# Mutating a helical minibinder against a hemerythrin domain protein

The starting design is a 69-residue minibinder that lays two helices against a helical face of its target, a hemerythrin HHE cation binding domain protein from Cyanophyceae.

Target sequence: MAKVKNILDLIEEDHRKVEKLLQEIEKTKDPQKSQEIFKEIYKELNLHAQAEELVFYPAMQEYEETKQYIEEAEQEHISAEIILEQLTSISAEDSEFSTKIQDLKQQVKHHVEEEEKEIFAAVRQYIDEQELEQMGKKFQATKLRLAPNIEVAMA

Starting design: SEEELLAIVLIKRLAIVLHLYAEVREEARRSSDDEEREELEEEQERLLRFAGRLQREIPEVLRRIRESQ

The two are predicted to dock like this:
């Protein structure tokens, strides 16, 4: 029996997927495997950030109580994307790669904690379940449109 | 530099948004459902606003990079 998930559920799923990938890349010692996992992290994070900015944050503009979070959340996405671009220039065999993965993990942790605790609480107060479900459908459709356009080139 | 990486991120975002805009525009043209077409047109407007912000921001970042050299 299929259950319609709302956008908050889908965002949490993305967060858990990225967190799992970050745990896996930290445990992997094979540089080729690390590179494969990083390509997945790159795609998932860019896909997630763009879908939030195109679907989730525009809905948050409607209320002062949710609108107040948007600027910082966008800056957190930019910061994470900058780390992702730095990583594309570092060999997975280089010790700096592991250091930058740790930087990325901390940035992701900060974003996830703020979004799931403070932002979601505010959103649930002002956006009803039916609209959250409609946003979920748009979020999934947007991710499908975005996916072929998100590519990573490794040095 | 961090400014150069920021430019790369913003340019990639713009390229992605413009490709998405082209897809949505084509779907709106082909739609025979008025409600679906209106929804696609609203999405086009959001994509254009997002692209417009990037198109204003990218030259500012590039100017800062040029001035720092």
């Amino acid at each position: 029996m299929a259950k319609v998930k709302n956008i908050l559920d889908l965002i949490e799923e993305d967060h858990r997927k990225v967190e799992k990938l970050l745990q896996e890349i930290e445990k992997t010692k094979d540089p080729q495997k690390s590179q494969e996992i990083f390509k997945e992290i790159y795609k998932e994070l860019n896909l997630h950030a763009q879908a939030e900015e195109l679907v989730f944050y525009p809905a948050m503009q409607e209320y002062e109580e949710t609108k107040q979070y948007i600027e910082e959340a966008e800056q957190e996405h930019i910061s994470a994307e900058i780390i992702l671009e730095q990583l594309t220039s570092i060999s997975a065999e280089d010790s700096e790669f592991s250091t930058k993965i740790q930087d990325l993990k901390q940035q992701v942790k900060h974003h996830v904690e703020e979004e799931e605790k403070e932002i979601f609480a505010a959103v649930r107060q002002y956006i009803d379940e039916q609209e959250l479900e409609q946003m979920g459908k748009k979020f999934q459709a947007t991710k499908l449109r975005l996916a072929p356009n998100i590519e990573v080139a490794m040095a | 530099s961090e400014e150069e990486l920021l430019a790369i991120v913003l340019i990639k975002r713009l390229a992605i948004v413009l490709h998405l805009y082209a897809e949505v525009r084509e779907e709106a043209r082909r739609s025979s459902d008025d409600e679906e077409r209106e929804e696609l047109e609203e999405e086009q407007e959001r994509l254009l606003r997002f692209a417009g912000r990037l198109q204003r921001e990218i030259p500012e970042v590039l100017r800062r990079i040029r001035e720092s050299q």

All structures and effects described here come from a prediction model rather than from measurement, and real binding may differ.

Binder helix 1 provides most of the interface. Its Leu5, Ile8 and Val9 rest on the target's Glu81 to Gln86 stretch. Binder Lys12 forms a salt bridge with target Glu85, and binder Arg13 with target Glu53 and Glu81. Farther along, binder Ile16, His19, Leu20, Val24 and Glu27 meet the target around Arg145, Leu146 and Asn149.

On helix 2, binder Leu47 and Phe50 cover target Leu54, binder Arg53 pairs with target Glu74, and binder Arg46 sits near another positive charge, target Lys138. Each trial mutates the current lead, which is initially this design.

## Trial 1: Phe50→Ile

For Phe50→Ile, predicted affinity declines from that of the current lead. The phenylalanine on helix 2 spans target Glu53 and Leu54, whereas isoleucine reaches only Leu54. Binder Leu47 also loses target Leu54, and binder Ile16 loses target Asn149. Both side chains are hydrophobic, so the breadth of the ring probably matters. Phe50 stays.

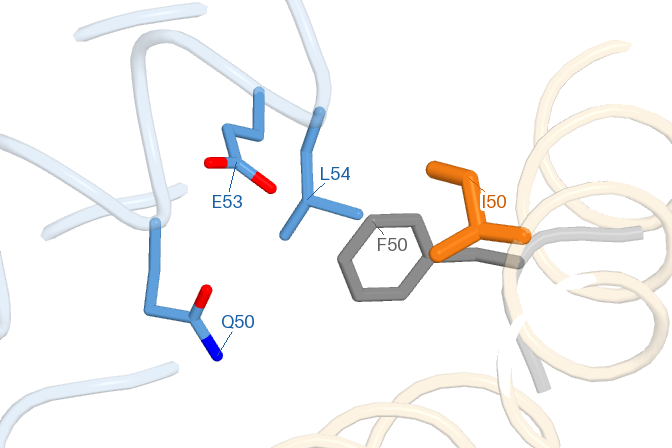
Phe50→Ile, with the old side chain in gray, the new one in orange, and target Gln50, Glu53 and Leu54 in blue. The close-ups each come from a single predicted structure, whose polar contacts are dashed; the description keeps to bonds found in a majority of the models.

## Trial 2: Glu23→Asp, Glu27→Asp and Arg53→Tyr

With Glu23→Asp, Glu27→Asp and Arg53→Tyr, the binder is expected to hold the target less firmly. Its Asp27 keeps the salt bridge to target Arg145, and its Asp23 still grazes that residue. Binder Tyr53, however, gives up the salt bridge to target Glu74 and finds no lasting partner. That loss is a plausible cause, although the mutations are not tested separately. None is kept.

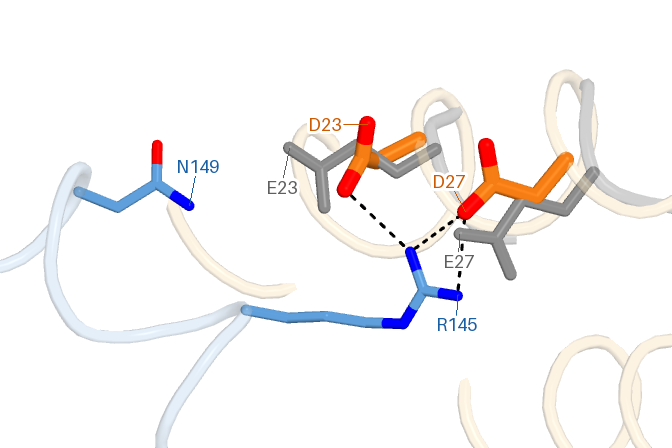
Glu27→Asp and Glu23→Asp beside target Arg145 and Asn149.

## Trial 3: Lys12→Tyr, Arg13→Asn and Leu40→Phe

The variant with Lys12→Tyr, Arg13→Asn and Leu40→Phe has far weaker modelled binding than the current lead. Binder Tyr12 only brushes the target, losing the salt bridge to its Glu85 and a hydrogen bond to its Tyr42. Binder Asn13 trades salt bridges for hydrogen bonds to target Gln50 and Glu81, while position 40 remains peripheral. Removing both positive charges from this acidic patch is the likely problem, and the set is discarded.

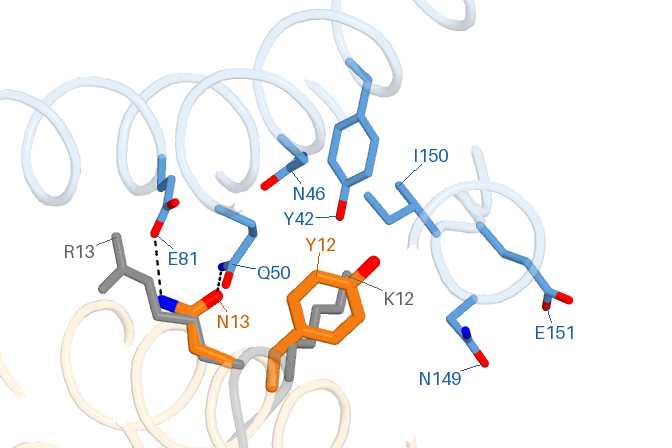
Arg13→Asn and Lys12→Tyr among target residues including Tyr42, Gln50 and Glu81.

## Trial 4: Glu2→Phe

Glu2→Phe brings essentially no change in predicted affinity. At the start of helix 1, the glutamate hardly reaches target Ile82. Phenylalanine settles against it, but this extra hydrophobic contact apparently adds little. The current lead stands.

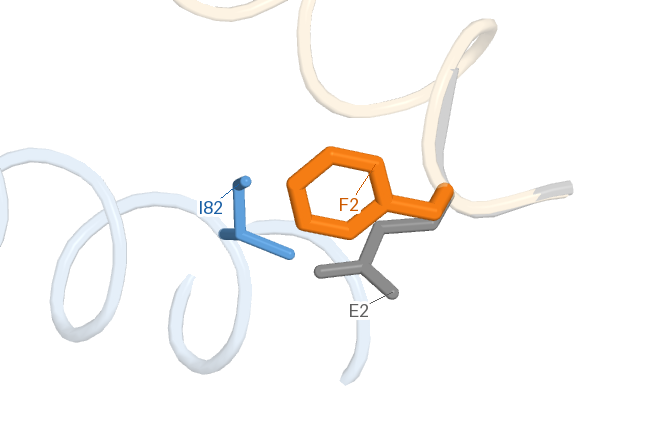
Glu2→Phe next to target Ile82.

## Trial 5: Val9→Asn

With Val9→Asn, the binder is predicted to grip the target far less firmly. Valine nestles against target Glu81 and Ile82, whereas asparagine only skims Glu81 and Glu85. Binder Leu5, Ile8 and Lys12 lose contacts too. A polar amide is costly to shield from water, and here it seems to unsettle the neighboring turns of helix 1. Val9 stays.

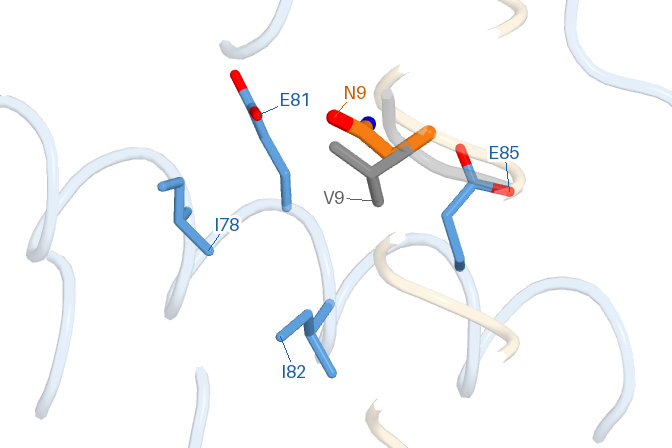
Val9→Asn with target Ile78, Glu81, Ile82 and Glu85.

## Trial 6: Leu5→Arg

The Leu5→Arg variant has weaker computed binding than the current lead. Arginine retains leucine's contacts with target Ile82 and Gln86 but loses Glu85, as does binder Ile8. No salt bridge forms despite the nearby acid, so the long, charged side chain may bring a cost without compensation. It is not kept.

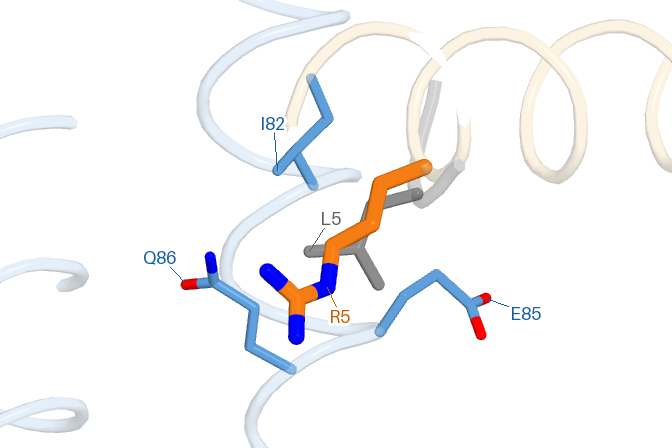
Leu5→Arg beside target Ile82, Glu85 and Gln86.

## Trial 7: Glu2→Arg

For Glu2→Arg, predicted affinity improves on the current lead. Where glutamate made only glancing contact, arginine lies against target Ile82 and hydrogen-bonds to target Ser79. Phenylalanine also reached Ile82 without benefit, so the gain probably comes from the polar interaction or from placing a positive charge near an acidic surface. This variant becomes the current lead.

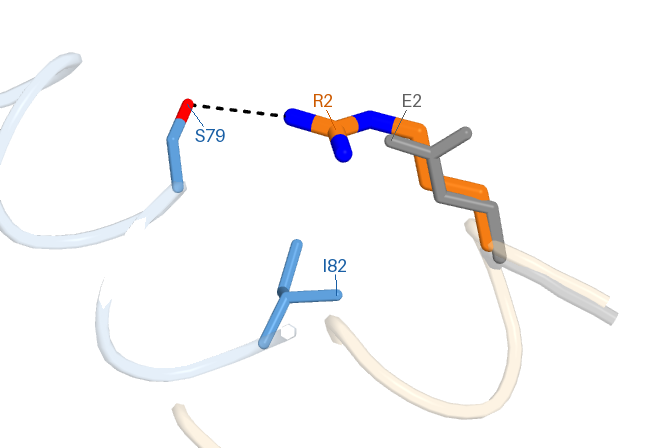
Glu2→Arg with target Ser79 and Ile82.

## Trial 8: Leu5→Thr

With Leu5→Thr, the binder is expected to hold the target about as firmly. Threonine keeps target Ile82 and Glu85 but loses Gln86, while binder Val9 gains target Glu85 and binder Arg46 gains target Pro58. Position 5 seems to accept a small, neutral residue more readily than arginine. Leu5 remains.

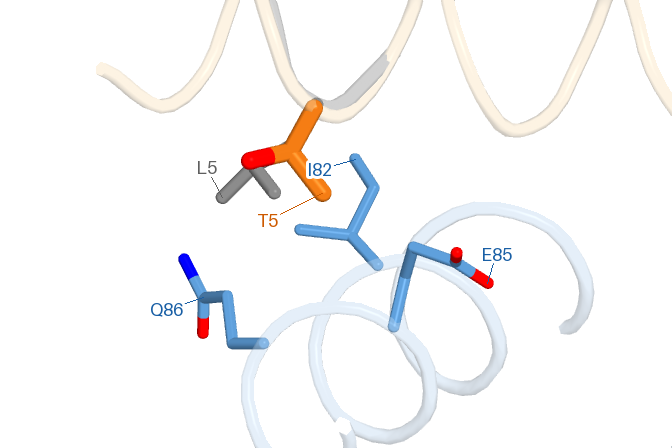
Leu5→Thr beside target Ile82, Glu85 and Gln86.

## Trial 9: Val24→Ile

The Val24→Ile variant is on par with the current lead in modelled binding. Either side chain leans on target Arg145 from helix 1. Binder Ile16 picks up target Ile150 and Ala153, but these contacts bring no evident advantage, and the mutation is not carried forward.

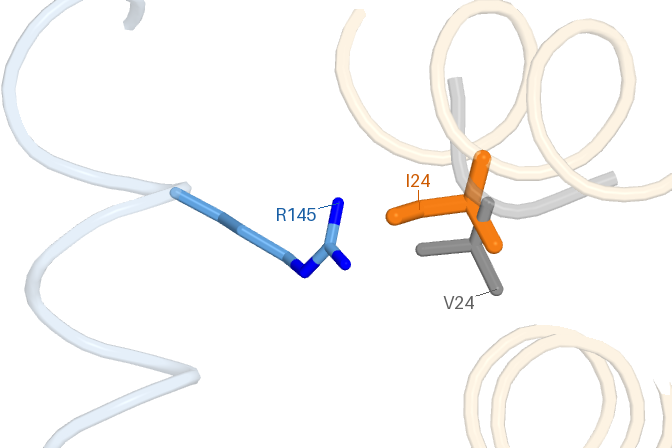
Val24→Ile next to target Arg145.

## Trial 10: Glu23→His

Glu23→His lowers predicted affinity relative to the current lead. The glutamate on helix 1 only grazes target Arg145 and Asn149, and histidine has no consistent partner. The contacts explain little here, although a longer-range attraction to Arg145 may be lost. Glu23 stays.

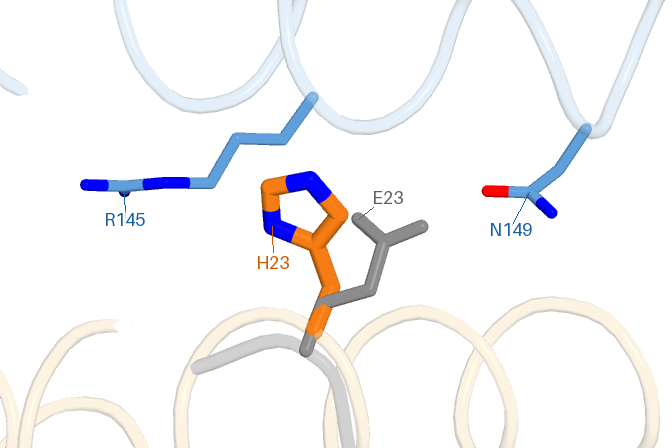
Glu23→His with target Arg145 and Asn149.

## Trial 11: Leu20→Ile

With Leu20→Ile, the binder is predicted to hold the target more firmly. Isoleucine keeps target Arg145 and Leu146 and adds Asn149. Nearby, binder Ile16 gains target Ile150 and Ala153, although the same gain did not help in trial 9. Leucine and isoleucine are isomers, so the benefit probably reflects shape, with branching nearer the backbone fitting this site better. Ile20 joins the current lead.

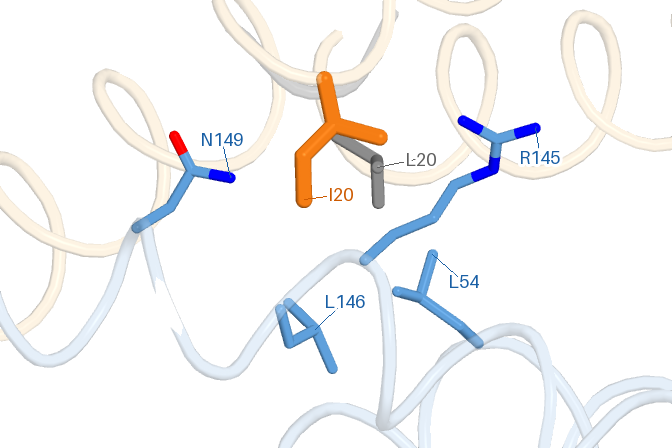
Leu20→Ile among target Leu54, Arg145, Leu146 and Asn149.

## Trial 12: Arg13→Lys, His19→Arg and Leu47→Phe

The variant with Arg13→Lys, His19→Arg and Leu47→Phe has stronger computed binding than the current lead. Binder Lys13 preserves the salt bridges to target Glu53 and Glu81, and binder Arg19 hydrogen-bonds to target Asn149 as histidine did. Binder Phe47 extends from target Leu54 to Arg145, and binder Arg46 now meets Leu54 too. Fuller packing by helix 2 may explain the gain, but no single mutation can be credited. All three are carried forward.

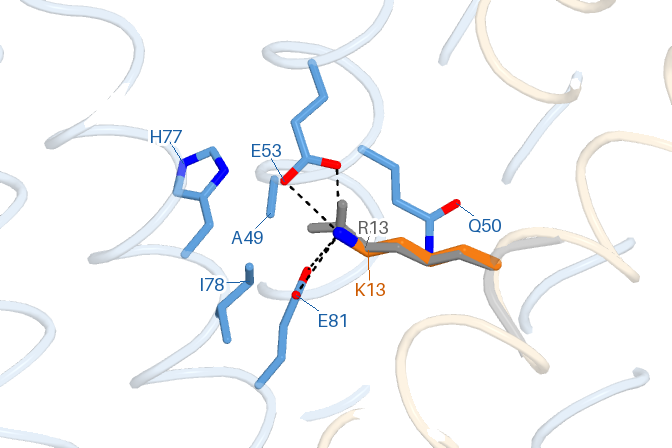
Arg13→Lys among target residues including Gln50, Glu53 and Glu81.

## Trial 13: Arg53→Lys

For Arg53→Lys, predicted affinity stays level with the current lead. Lysine maintains the salt bridge to target Glu74, suggesting that either positive side chain serves. Some contacts elsewhere disappear at no evident cost, including the hydrogen bond from binder Lys12 to target Tyr42. Arg53 remains.

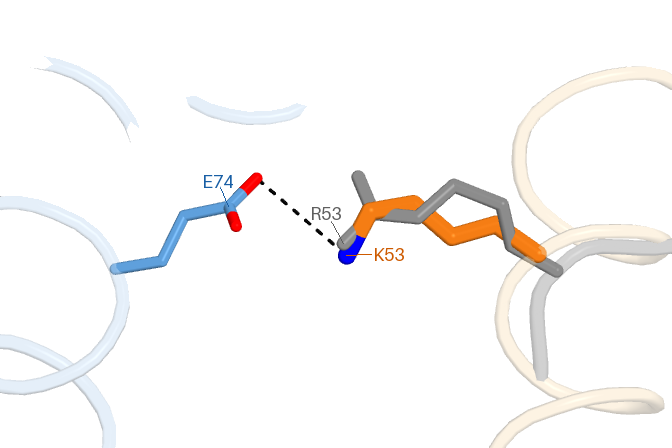
Arg53→Lys beside target Glu74.

## Trial 14: Ile8→Arg

With Ile8→Arg, the modelled grip on the target is about as firm as before. Isoleucine rests on target Glu85, whereas arginine merely brushes it and forms no salt bridge. Binder Val9 exchanges contact with target Ile82 for Glu85. Packing from position 8 thus appears dispensable, and the current lead is unchanged.

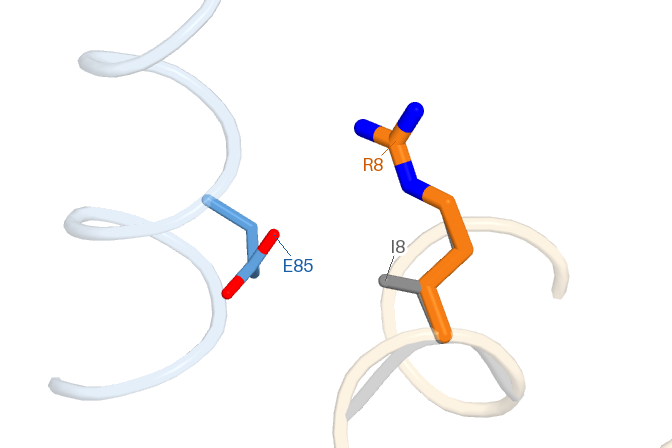
Ile8→Arg next to target Glu85.

## Trial 15: Leu5→Thr, Val24→Ile and Asp34→Gly

The variant with Leu5→Thr, Val24→Ile and Asp34→Gly roughly matches the current lead in predicted binding. Binder Thr5 keeps target Ile82 and swaps Gln86 for Glu85, while binder Ile24 stays on target Arg145. Position 34 has no lasting contact before or after. This agrees with the neutral results for the first two mutations alone, and none is adopted.

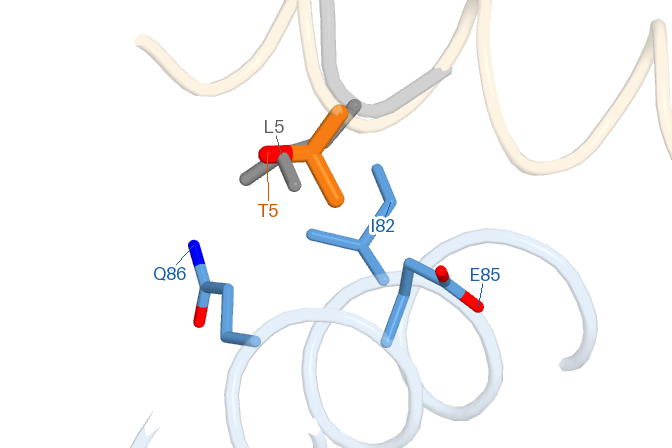
Leu5→Thr with target Ile82, Glu85 and Gln86.

## Trial 16: Arg46→Tyr

For Arg46→Tyr, computed affinity falls below that of the current lead. Tyrosine removes the like-charge pairing with target Lys138 and hydrogen-bonds to it instead, which looks favorable. It also gives up arginine's contact with target Leu54. That loss may outweigh the gain, but the contacts do not settle the matter. Arg46 stays.

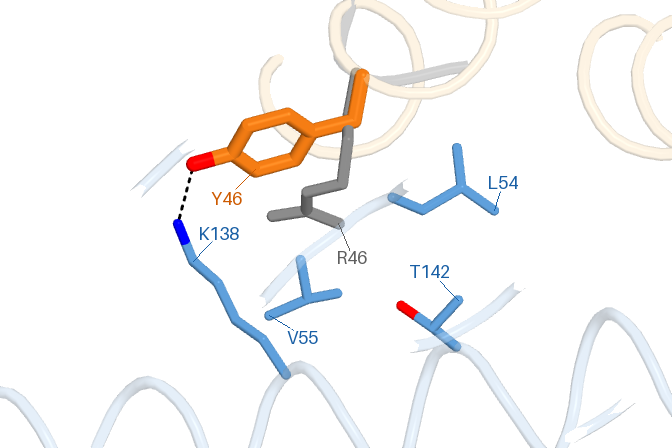
Arg46→Tyr among target Leu54, Val55, Lys138 and Thr142.

## Trial 17: Arg19→Asn, Val24→Ile and Gly52→Thr

With Arg19→Asn, Val24→Ile and Gly52→Thr, the binder is expected to hold the target about as firmly as the current lead does. Binder Asn19 keeps the hydrogen bond to target Asn149 without arginine's packing. Binder Ile24 again meets target Arg145, position 52 stays out of the interface, and binder Arg46 shifts its packing from target Leu54 to Lys138. The set is not kept.

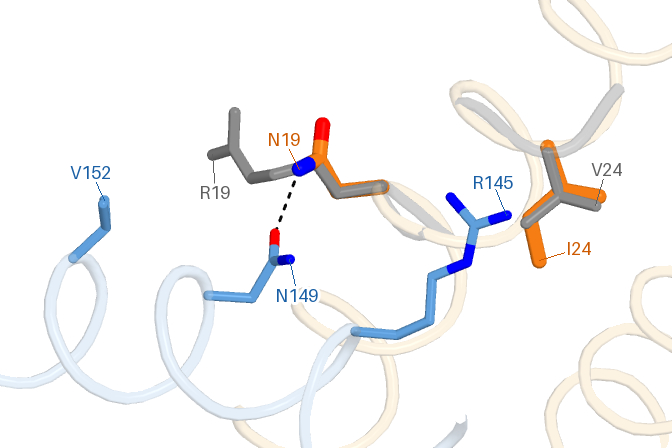
Arg19→Asn and Val24→Ile with target Arg145, Asn149 and Val152.

## The final design

The best design is the one from trial 12, carrying Glu2→Arg, Arg13→Lys, His19→Arg, Leu20→Ile and Leu47→Phe. Its predicted binding is far better than that of the starting design, and its interface is modelled with confidence.

Final sequence: SREELLAIVLIKKLAIVLRIYAEVREEARRSSDDEEREELEEEQERFLRFAGRLQREIPEVLRRIRESQ

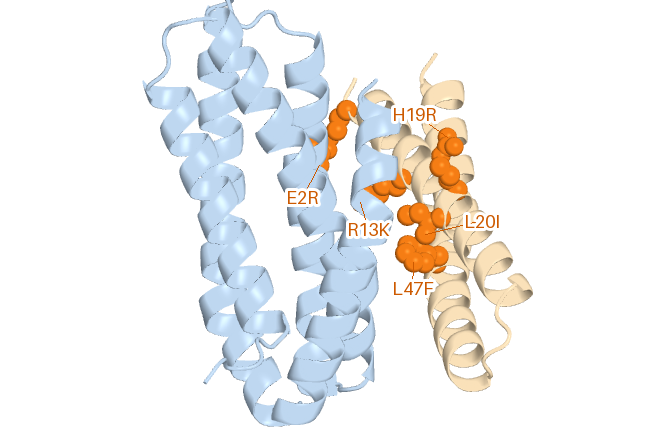
The whole final complex, with the target in pale blue, the binder in pale orange and the side chains that differ from the start as orange spheres.

## What this target wants from a binder

The predictions favor positive side chains facing the target's acids: binder position 12 at Glu85, position 13 at Glu53 and Glu81, and position 53 at Glu74. Lysine or arginine appears to serve at 13 and 53. Arginine also helps at position 2, although its hydrogen bond to target Ser79 is absent from the final model. Around target Arg145 the preference reverses, with binder Glu27 and Glu43 forming salt bridges and binder Glu23 faring better than histidine.

They also favor hydrophobic side chains of particular shapes: binder Val9 against target Glu81 and Ile82, binder Ile20 against target Arg145, Leu146 and Asn149, and binder Phe50 over target Leu54. Binder Phe47 joins that last patch, though it was tested only in combination. Binder positions 8, 19 and 24 are more tolerant, and position 5 accepts threonine.

The changes to avoid most are a polar residue such as asparagine at binder position 9 and, judging from a combined trial, loss of the charges at 12 and 13. Arginine at 5, isoleucine at 50 and tyrosine at 46 also weaken predicted binding, the last despite adding a hydrogen bond.